Minibinder design against a PEP-utilising enzyme mobile domain-containing protein from Mycobacteriales

Target sequence: MTETWTPAGTGAFVSGTEPVEGTVVEIKTTEDVLPLFDDCPSDLIVLLHTSGGTILSPLFSDIKGVISTVGGKGSHVAILSREFGIPCVMGAELSDEALNGRHVRIETDGSVRVAG

Starting binder sequence: SRARMVADFFDMVVQESGDRARVMNQIAQILLRRRRMLRMLERFARRNPDNRFLRELLREVRRQAQ

Folding the sequences together gives this model.
């Protein structure tokens, strides 16, 4: 169970009160959301490269955490995350490590770690 | 509204796609498995009869339900 956690990035922790762990699904286009209607991880963490929350609107209640590489506390996705009580990191500067499909942890200080 | 938000999302996915027919088919299949969402969109479509995307989508849903 306990595996070495590798730093994967950091950003602004703008929503939530506790750390969260989960499986990353990277959403680059709106079409990337469609498979999640059929096969959504129970511990879904969404990785975005936009600050708008529209792309996640149909699935927001199923999301355990959000990481976006842009935006800040006033971004639409951050506002929605706070409304749903979902841990959210905005403006994340991520390492070169590919995170899609990986198990990660979002800390309340805005750090993101990946399980090795 | 939630119905408009979902309809706009599906419209956006279809518009972004390089294969409109495949994505429309996929969304219709999703709606057949998510009956509460389908009923919501059907009610919204009745209130918005000029929405071409919804007419096209619901036509595809009906075709697949046969």
């Amino acid at each position: 169970m306990t595996e070495t956690w590798t730093p994967a990035g950091t950003g602004a922790f703008v929503s939530g009160t506790e750390p969260v762990e989960g499986t990353v699904v990277e959403i680059k286009t709106t079409e990337d959301v469609l498979p999640l209607f059929d096969d959504c991880p129970s511990d879904l963490i969404v990785l975005l490269h936009t600050s708008g929350g529209t792309i996640l609107s149909p699935l927001f209640s199923d999301i355990k955490g959000v990481i976006s590489t842009v935006g800040g506390k006033g971004s639409h996705v951050a506002i929605l995350s706070r409304e749903f009580g979902i841990p959210c990191v905005m403006g994340a500067e991520l390492s070169d490590e590919a995170l899609n499909g990986r198990h990660v942890r979002i800390e309340t200080d805005g750090s993101v770690r990946v399980a090795g | 509204s939630r119905a408009r938000m979902v309809a706009d999302f599906f419209d956006m996915v279809v518009q972004e796609s390089g294969d409109r027919a495949r994505v429309m088919n996929q969304i219709a299949q999703i709606l057949l498995r998510r009956r509460r969402m389908l009923r919501m969109l059907e009610r919204f479509a009745r209130r918005n009869p000029d929405n071409r995307f919804l007419r096209e989508l619901l036509r595809e849903v009906r075709r697949q339900a046969q």

All structures are computed, and every effect comes from comparing predicted interface scores rather than from measurement.

Trial 1. The edits V13I and E16G are made in helix 1 of the starting binder, which is the first reference. Val13 packs against target Thr30, Glu31 and Leu34, and Glu16 hydrogen-bonds to Thr30. The pair is predicted to be deleterious and is dropped. Ile13 keeps the same partners, while Gly16 makes no lasting contact. The lost hydrogen bond and glycine's poor helix propensity are plausible causes, though the two edits are not separated.

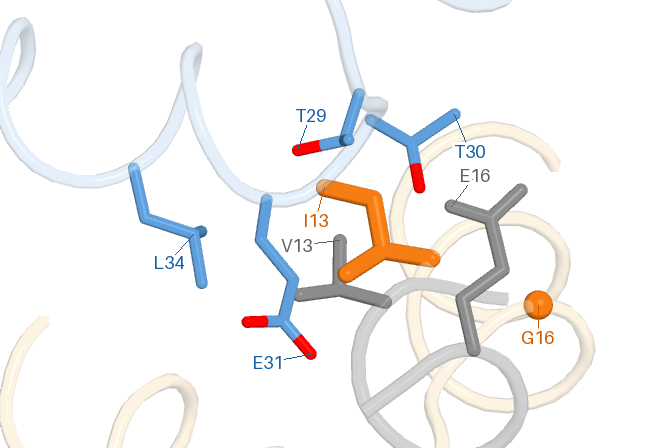
V13I and E16G near target Thr29, Thr30, Glu31 and Leu34, with old side chains in gray, new ones in orange and target residues in blue. The close-ups each come from a single predicted structure, whose polar contacts are dashed; the description keeps to bonds found in a majority of the models.

Trial 2. R22G removes a helix 2 arginine that forms a salt bridge with target Glu31. The predicted effect is negative, so the reference stays. Gly22 is out of steady reach of the target, which suggests that pairing a positive charge with this exposed carboxylate is useful.

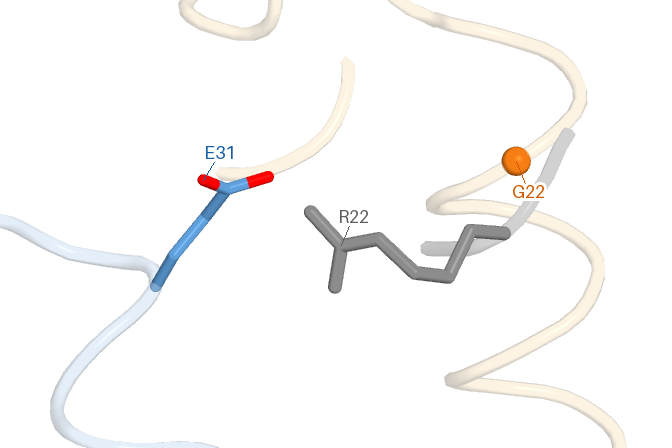
R22G beside target Glu31.

Trial 3. E16Q swaps acid for amide at the binder residue that hydrogen-bonds to target Thr30. The edit is predicted to be neutral and is not kept. Gln16 makes the same bond, so a polar group with the right reach appears to matter more than its charge.

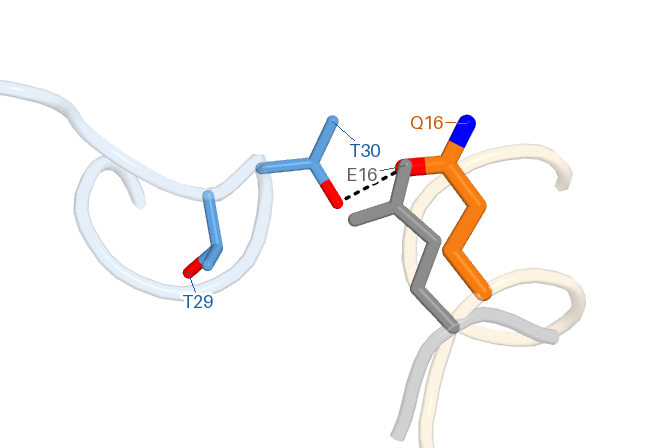
E16Q beside target Thr29 and Thr30.

Trial 4. R2Y and M37L are made together. Arg2, in helix 1, has no stable contact with the target, and Met37, in helix 3, lies against target Phe37. The variant is superior by the score and becomes the reference. Tyr2 packs on target Pro58 and hydrogen-bonds to its backbone. Leu37 still meets target Phe37, although binder Arg34 stops packing there. Aromatic rings sit well against proline, making Tyr2 a plausible source of the gain, but neither edit is tested alone.

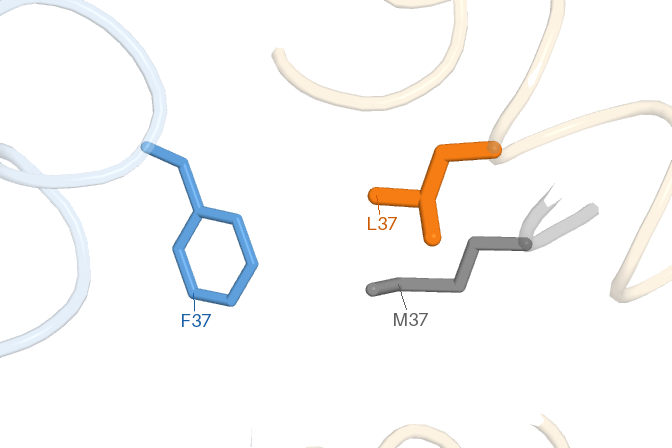
M37L beside target Phe37.

Trial 5. F10R puts arginine in place of a helix 1 phenylalanine that rests on target Leu34 and Phe37. This is predicted to weaken binding greatly, and the edit is discarded. The binder can no longer be placed with confidence, so its new contacts are unknown. A charged group is probably hard to bury against this hydrophobic pair.

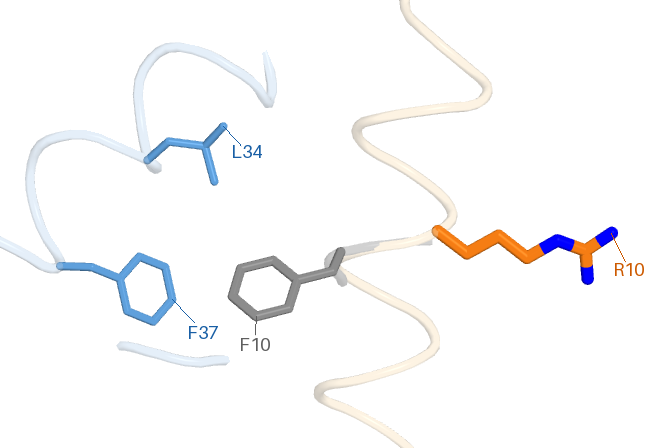
F10R near target Leu34 and Phe37, with the variant laid onto the earlier design's pose.

Trial 6. M12T shortens a helix 1 side chain that spans target Thr30 and Thr54. The result is inferior by the score, and Met12 is retained. Thr12 only grazes Thr30, and binder Ser17 loses a hydrogen bond to target Glu31. Binder Met5 gains a backbone hydrogen bond with target Ser57, and binder Phe9 reaches target Leu34, but these evidently do not compensate. Threonine seems too short to cover both partners.

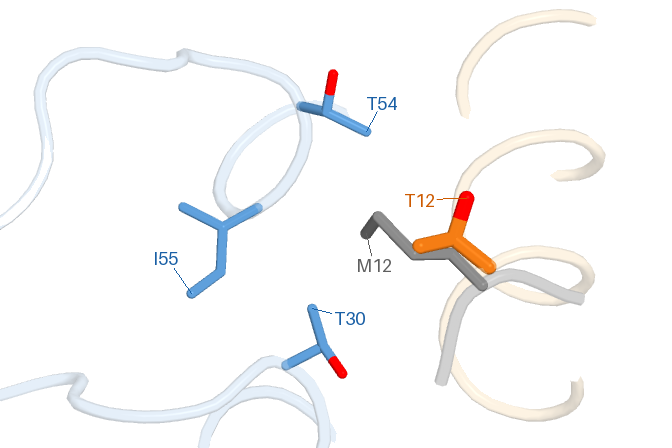
M12T near target Thr30, Thr54 and Ile55.

Trial 7. R33V replaces the helix 2 arginine that is salt-bridged to target Asp38. The predicted effect is strongly negative, and the reference is unchanged. Val33 holds no steady contact. The binder also loses the packing of Met5 on target Ser57 and of Met12 on target Thr54, along with a hydrogen bond from Arg34 to the backbone of target Phe37. Such scattered losses suggest that the salt bridge helps position the whole binder.

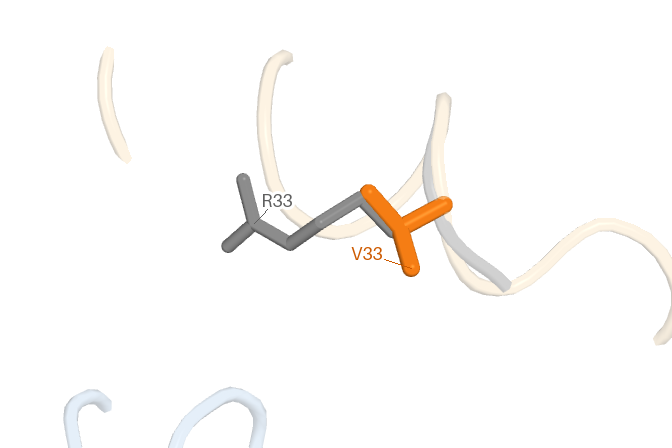
R33V, with the old binder laid onto the new pose and no target residue close enough to be drawn.

Trial 8. R34W alters the binder loop after helix 2, where Arg34 hydrogen-bonds to the backbone of target Phe37. The edit is predicted to be deleterious and is set aside. Trp34 keeps that bond and packs on target Phe37 and Asp62, while binder Tyr2 gains contacts with target Ser57 and Phe84. However, binder Phe9 and Phe10 both leave target Phe37, and binder Met5 leaves Ser57. The bulky ring may shift the binder, trading central packing for less useful contacts at the edge.

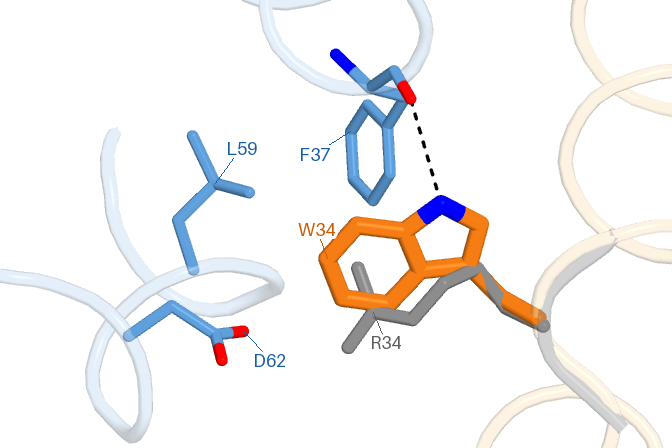
R34W near target Phe37, Leu59 and Asp62, with the old binder laid onto the new pose.

Trial 9. R33L and L37F change the binder's salt-bridge partner for target Asp38 and its helix 3 contact with target Phe37. Together they are predicted to weaken binding sharply, and neither is kept. No reliable placement of the binder emerges. Losing Arg33 could be enough, given trial 7, so the effect of phenylalanine at binder position 37 remains unknown.

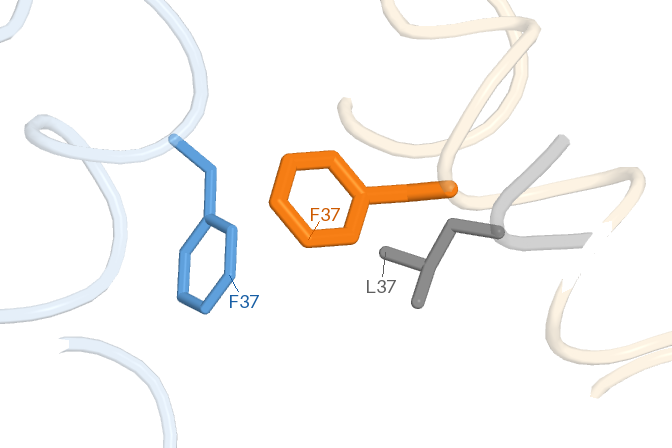
The binder edit L37F beside target Phe37.

Trial 10. M5L and R22N are combined. Met5, in helix 1, touches target Ser57, and Arg22 pairs with target Glu31. The variant is far inferior by the score and is dropped. Leu5 still touches Ser57 and binder Arg34 regains packing on target Phe37, but Asn22 has no lasting contact and binder Ser17 loses its hydrogen bond to Glu31. Leaving Glu31 without these partners is a likely cost, although the contacts do not clearly explain why the loss exceeds that of R22G.

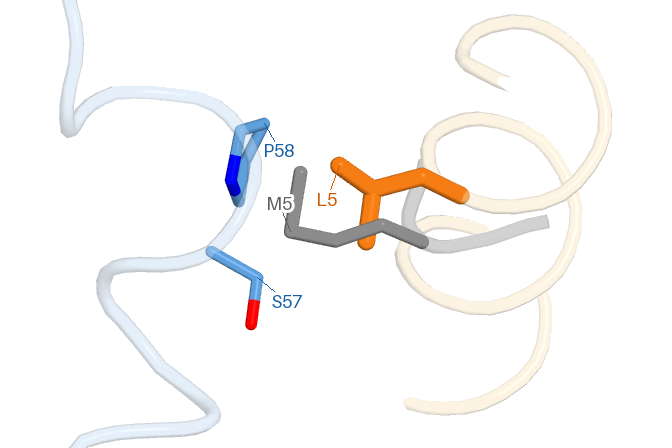
M5L beside target Ser57 and Pro58.

Trial 11. V6M lengthens a helix 1 residue that only brushes target Pro58. The edit is predicted to strengthen binding and enters the reference. Met6 packs on both Pro58 and Phe37 of the target. Binder Arg34 also gains packing on Phe37, while binder Leu37 loses it and binder Ser17 loses its bond to target Glu31. The long, flexible side chain probably fills hydrophobic space that valine cannot reach.

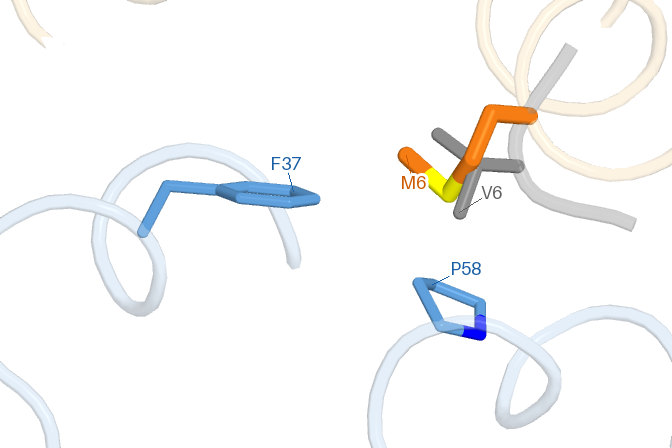
V6M near target Phe37 and Pro58.

Trial 12. E16D and I30L are both conservative edits. Glu16 packs on and hydrogen-bonds to target Thr30, and Ile30, in helix 2, sits against target Leu34 and Phe37. The predicted effect is negative, so both are discarded. Asp16 touches Thr30 without the hydrogen bond. Leu30 keeps its partners, but binder Phe10 loses target Phe37. Either the shorter reach of aspartate or the different branching of leucine could be responsible.

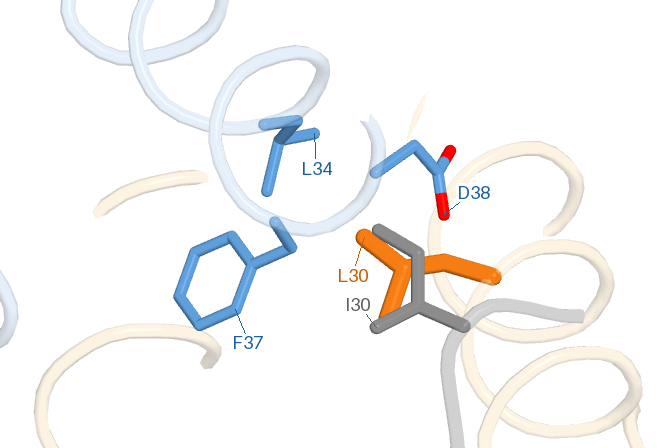
I30L near target Leu34, Phe37 and Asp38.

Trial 13. F9V and Q26Y shrink one binder side chain and enlarge another. Phe9, in helix 1, contacts target Val33 and Pro58, and Gln26, in helix 2, contacts target Leu34. The pair is predicted to be beneficial and gives the new reference. Val9 packs on target Phe37, Ile55 and Pro58, and Tyr26 stays on Leu34. Binder Tyr2 gains packing on Pro58, binder Ile30 reaches target Asp38, and binder Arg34 trades packing on Phe37 for a hydrogen bond to the Asp38 backbone. Binder Met12 and Glu16 stop packing on target Thr30. Valine may let helix 1 settle more snugly, or tyrosine may cover Leu34 better, but the credit cannot be divided.

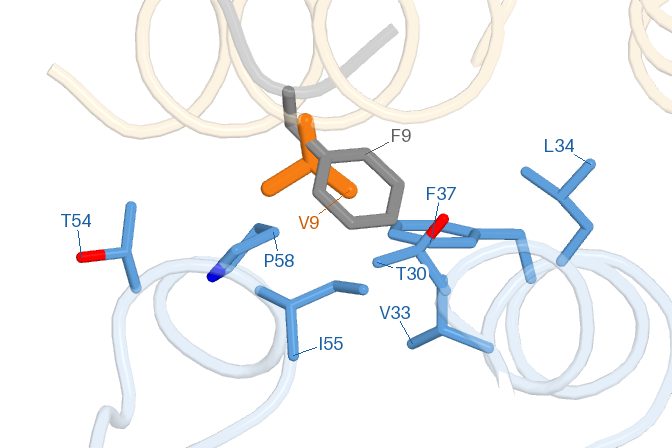
F9V among target Thr30, Val33, Leu34, Phe37, Thr54, Ile55 and Pro58.

Trial 14. M5A trims a binder side chain that now lies on target Ser57 and Pro58. The score is essentially unchanged, and Met5 stays. Ala5 keeps only the Pro58 contact, which suggests that packing on Ser57 adds little in this design.

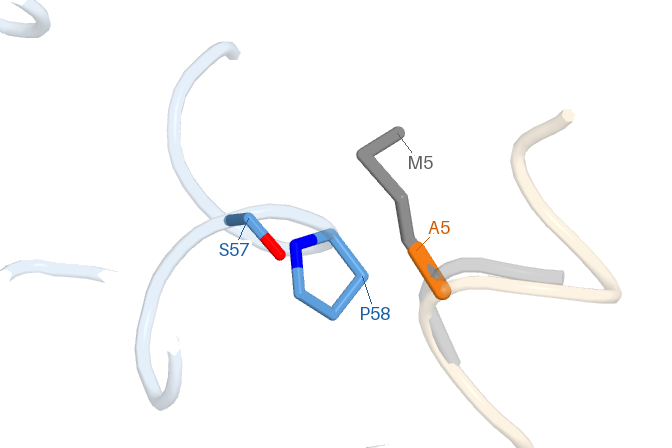
M5A beside target Ser57 and Pro58.

Trial 15. E16M and I30D are applied together. Glu16 hydrogen-bonds to target Thr30, and Ile30 packs on target Leu34, Phe37 and Asp38. The variant is predicted to be highly deleterious and is not carried forward. Its position on the target is too uncertain to assign contacts. Asp30 would bring a negative charge to hydrophobic surface next to another acid, and Met16 lacks glutamate's polar tip, so both edits may contribute.

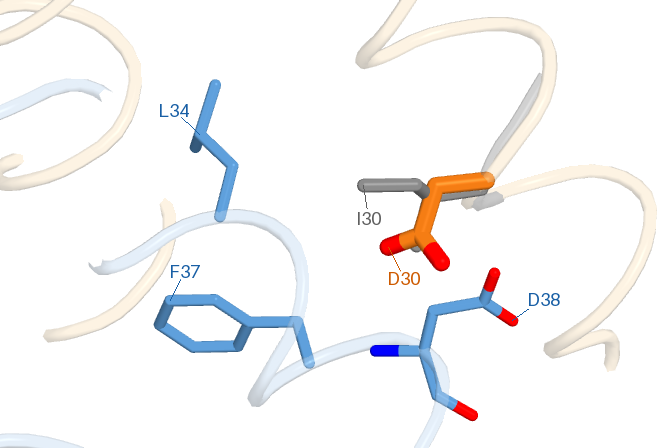
I30D near target Leu34, Phe37 and Asp38, with the variant laid onto the earlier design's pose.

Trial 16. E56D shortens an acidic residue in binder helix 4 that has no steady contact with the target. The predicted effect is negligible, and the reference stands. Asp56 likewise stays clear of the target. Binder Leu37 loses its packing on target Phe37, hinting that this contact is dispensable.

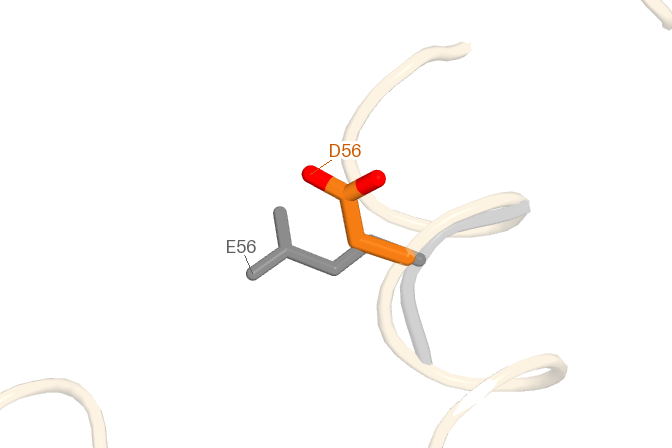
E56D, with no target residue close enough to be drawn.

Trial 17. Q64L makes a helix 4 position hydrophobic, where Gln64 has no lasting contact with the target. It is predicted to be neutral and is left out. Leu64 finds no partner either, presumably because it is too far from the interface.

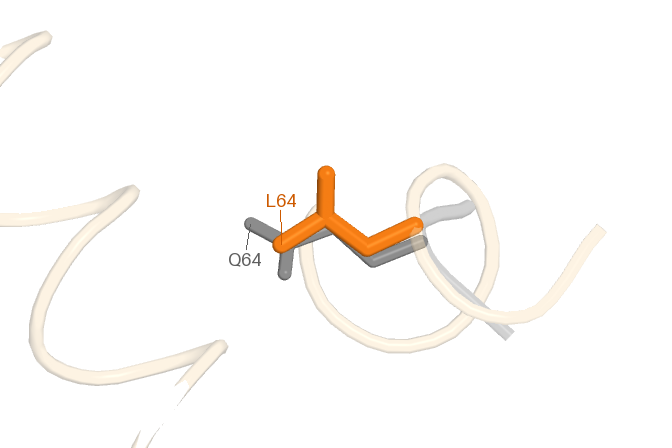
Q64L, with no target residue close enough to be drawn.

Trial 18. R22Q and R33A replace the binder arginines that pair with target Glu31 and Asp38, respectively. Binding is predicted to weaken greatly, and both edits are dropped. Neither Gln22 nor Ala33 keeps a steady contact, and binder Leu37 comes away from target Phe37. The loss of both salt bridges is the likely cause, in line with the single edits of trials 2 and 7.

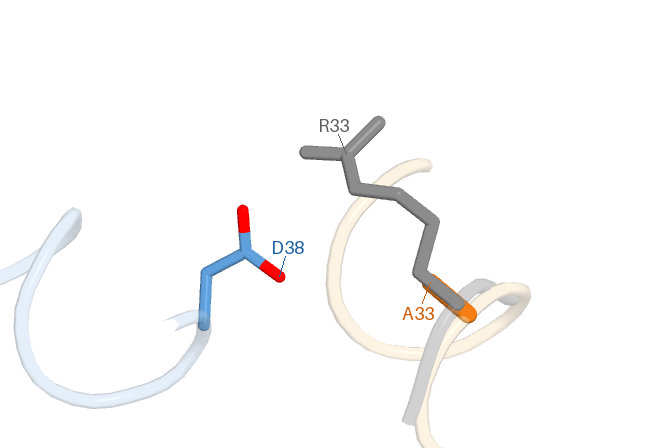
R33A beside target Asp38.

The best design overall is the reference from trial 13, carrying R2Y, V6M, F9V, Q26Y and M37L. It is far superior to the start by the score, and its interface is predicted with confidence.

Final binder sequence: SYARMMADVFDMVVQESGDRARVMNYIAQILLRRRRLLRMLERFARRNPDNRFLRELLREVRRQAQ

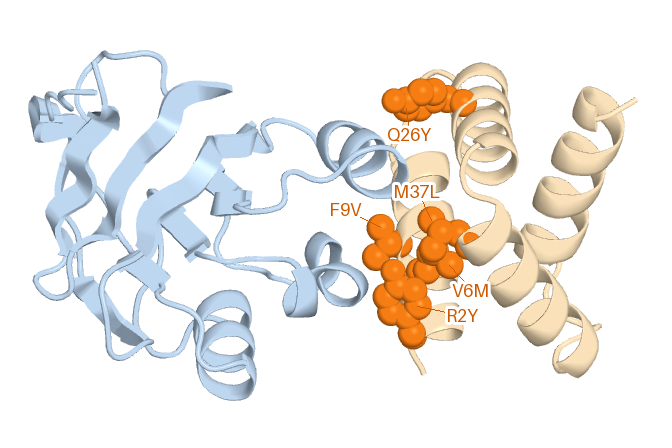
The whole final complex, with the target in pale blue, the binder in pale orange and side chains that differ from the start as orange spheres.

On this helical target surface, the predictions favor hydrophobic cover for Leu34, Phe37 and Pro58, flanked by positive charges for Glu31 and Asp38. Binder Phe10 and Ile30 sit on target Leu34 and Phe37, with binder Val13, Tyr26 and Ile27 adding to the cover of Leu34. A long nonpolar residue at binder position 6 is favored for reaching Phe37, and binder Tyr2 and Val9 lie against Pro58. Tyr2, Val9, Tyr26 and Leu37 each arrive with a second edit, so their individual worth is uncertain.

Around this core, the predictions favor arginine at binder position 22 for target Glu31 and especially at position 33 for target Asp38. Binder position 16 suits a polar side chain long enough to hydrogen-bond to target Thr30, either glutamate or glutamine, and position 12 prefers methionine, which reaches target Thr54, over threonine. Binder positions 5, 56 and 64 tolerate alanine, aspartate and leucine, respectively, without gain. The changes to avoid, by these predictions, are charge in the hydrophobic core at binder position 10 and probably 30, loss of either salt-bridging arginine, and tryptophan at loop position 34, whose added contacts come at the expense of central packing.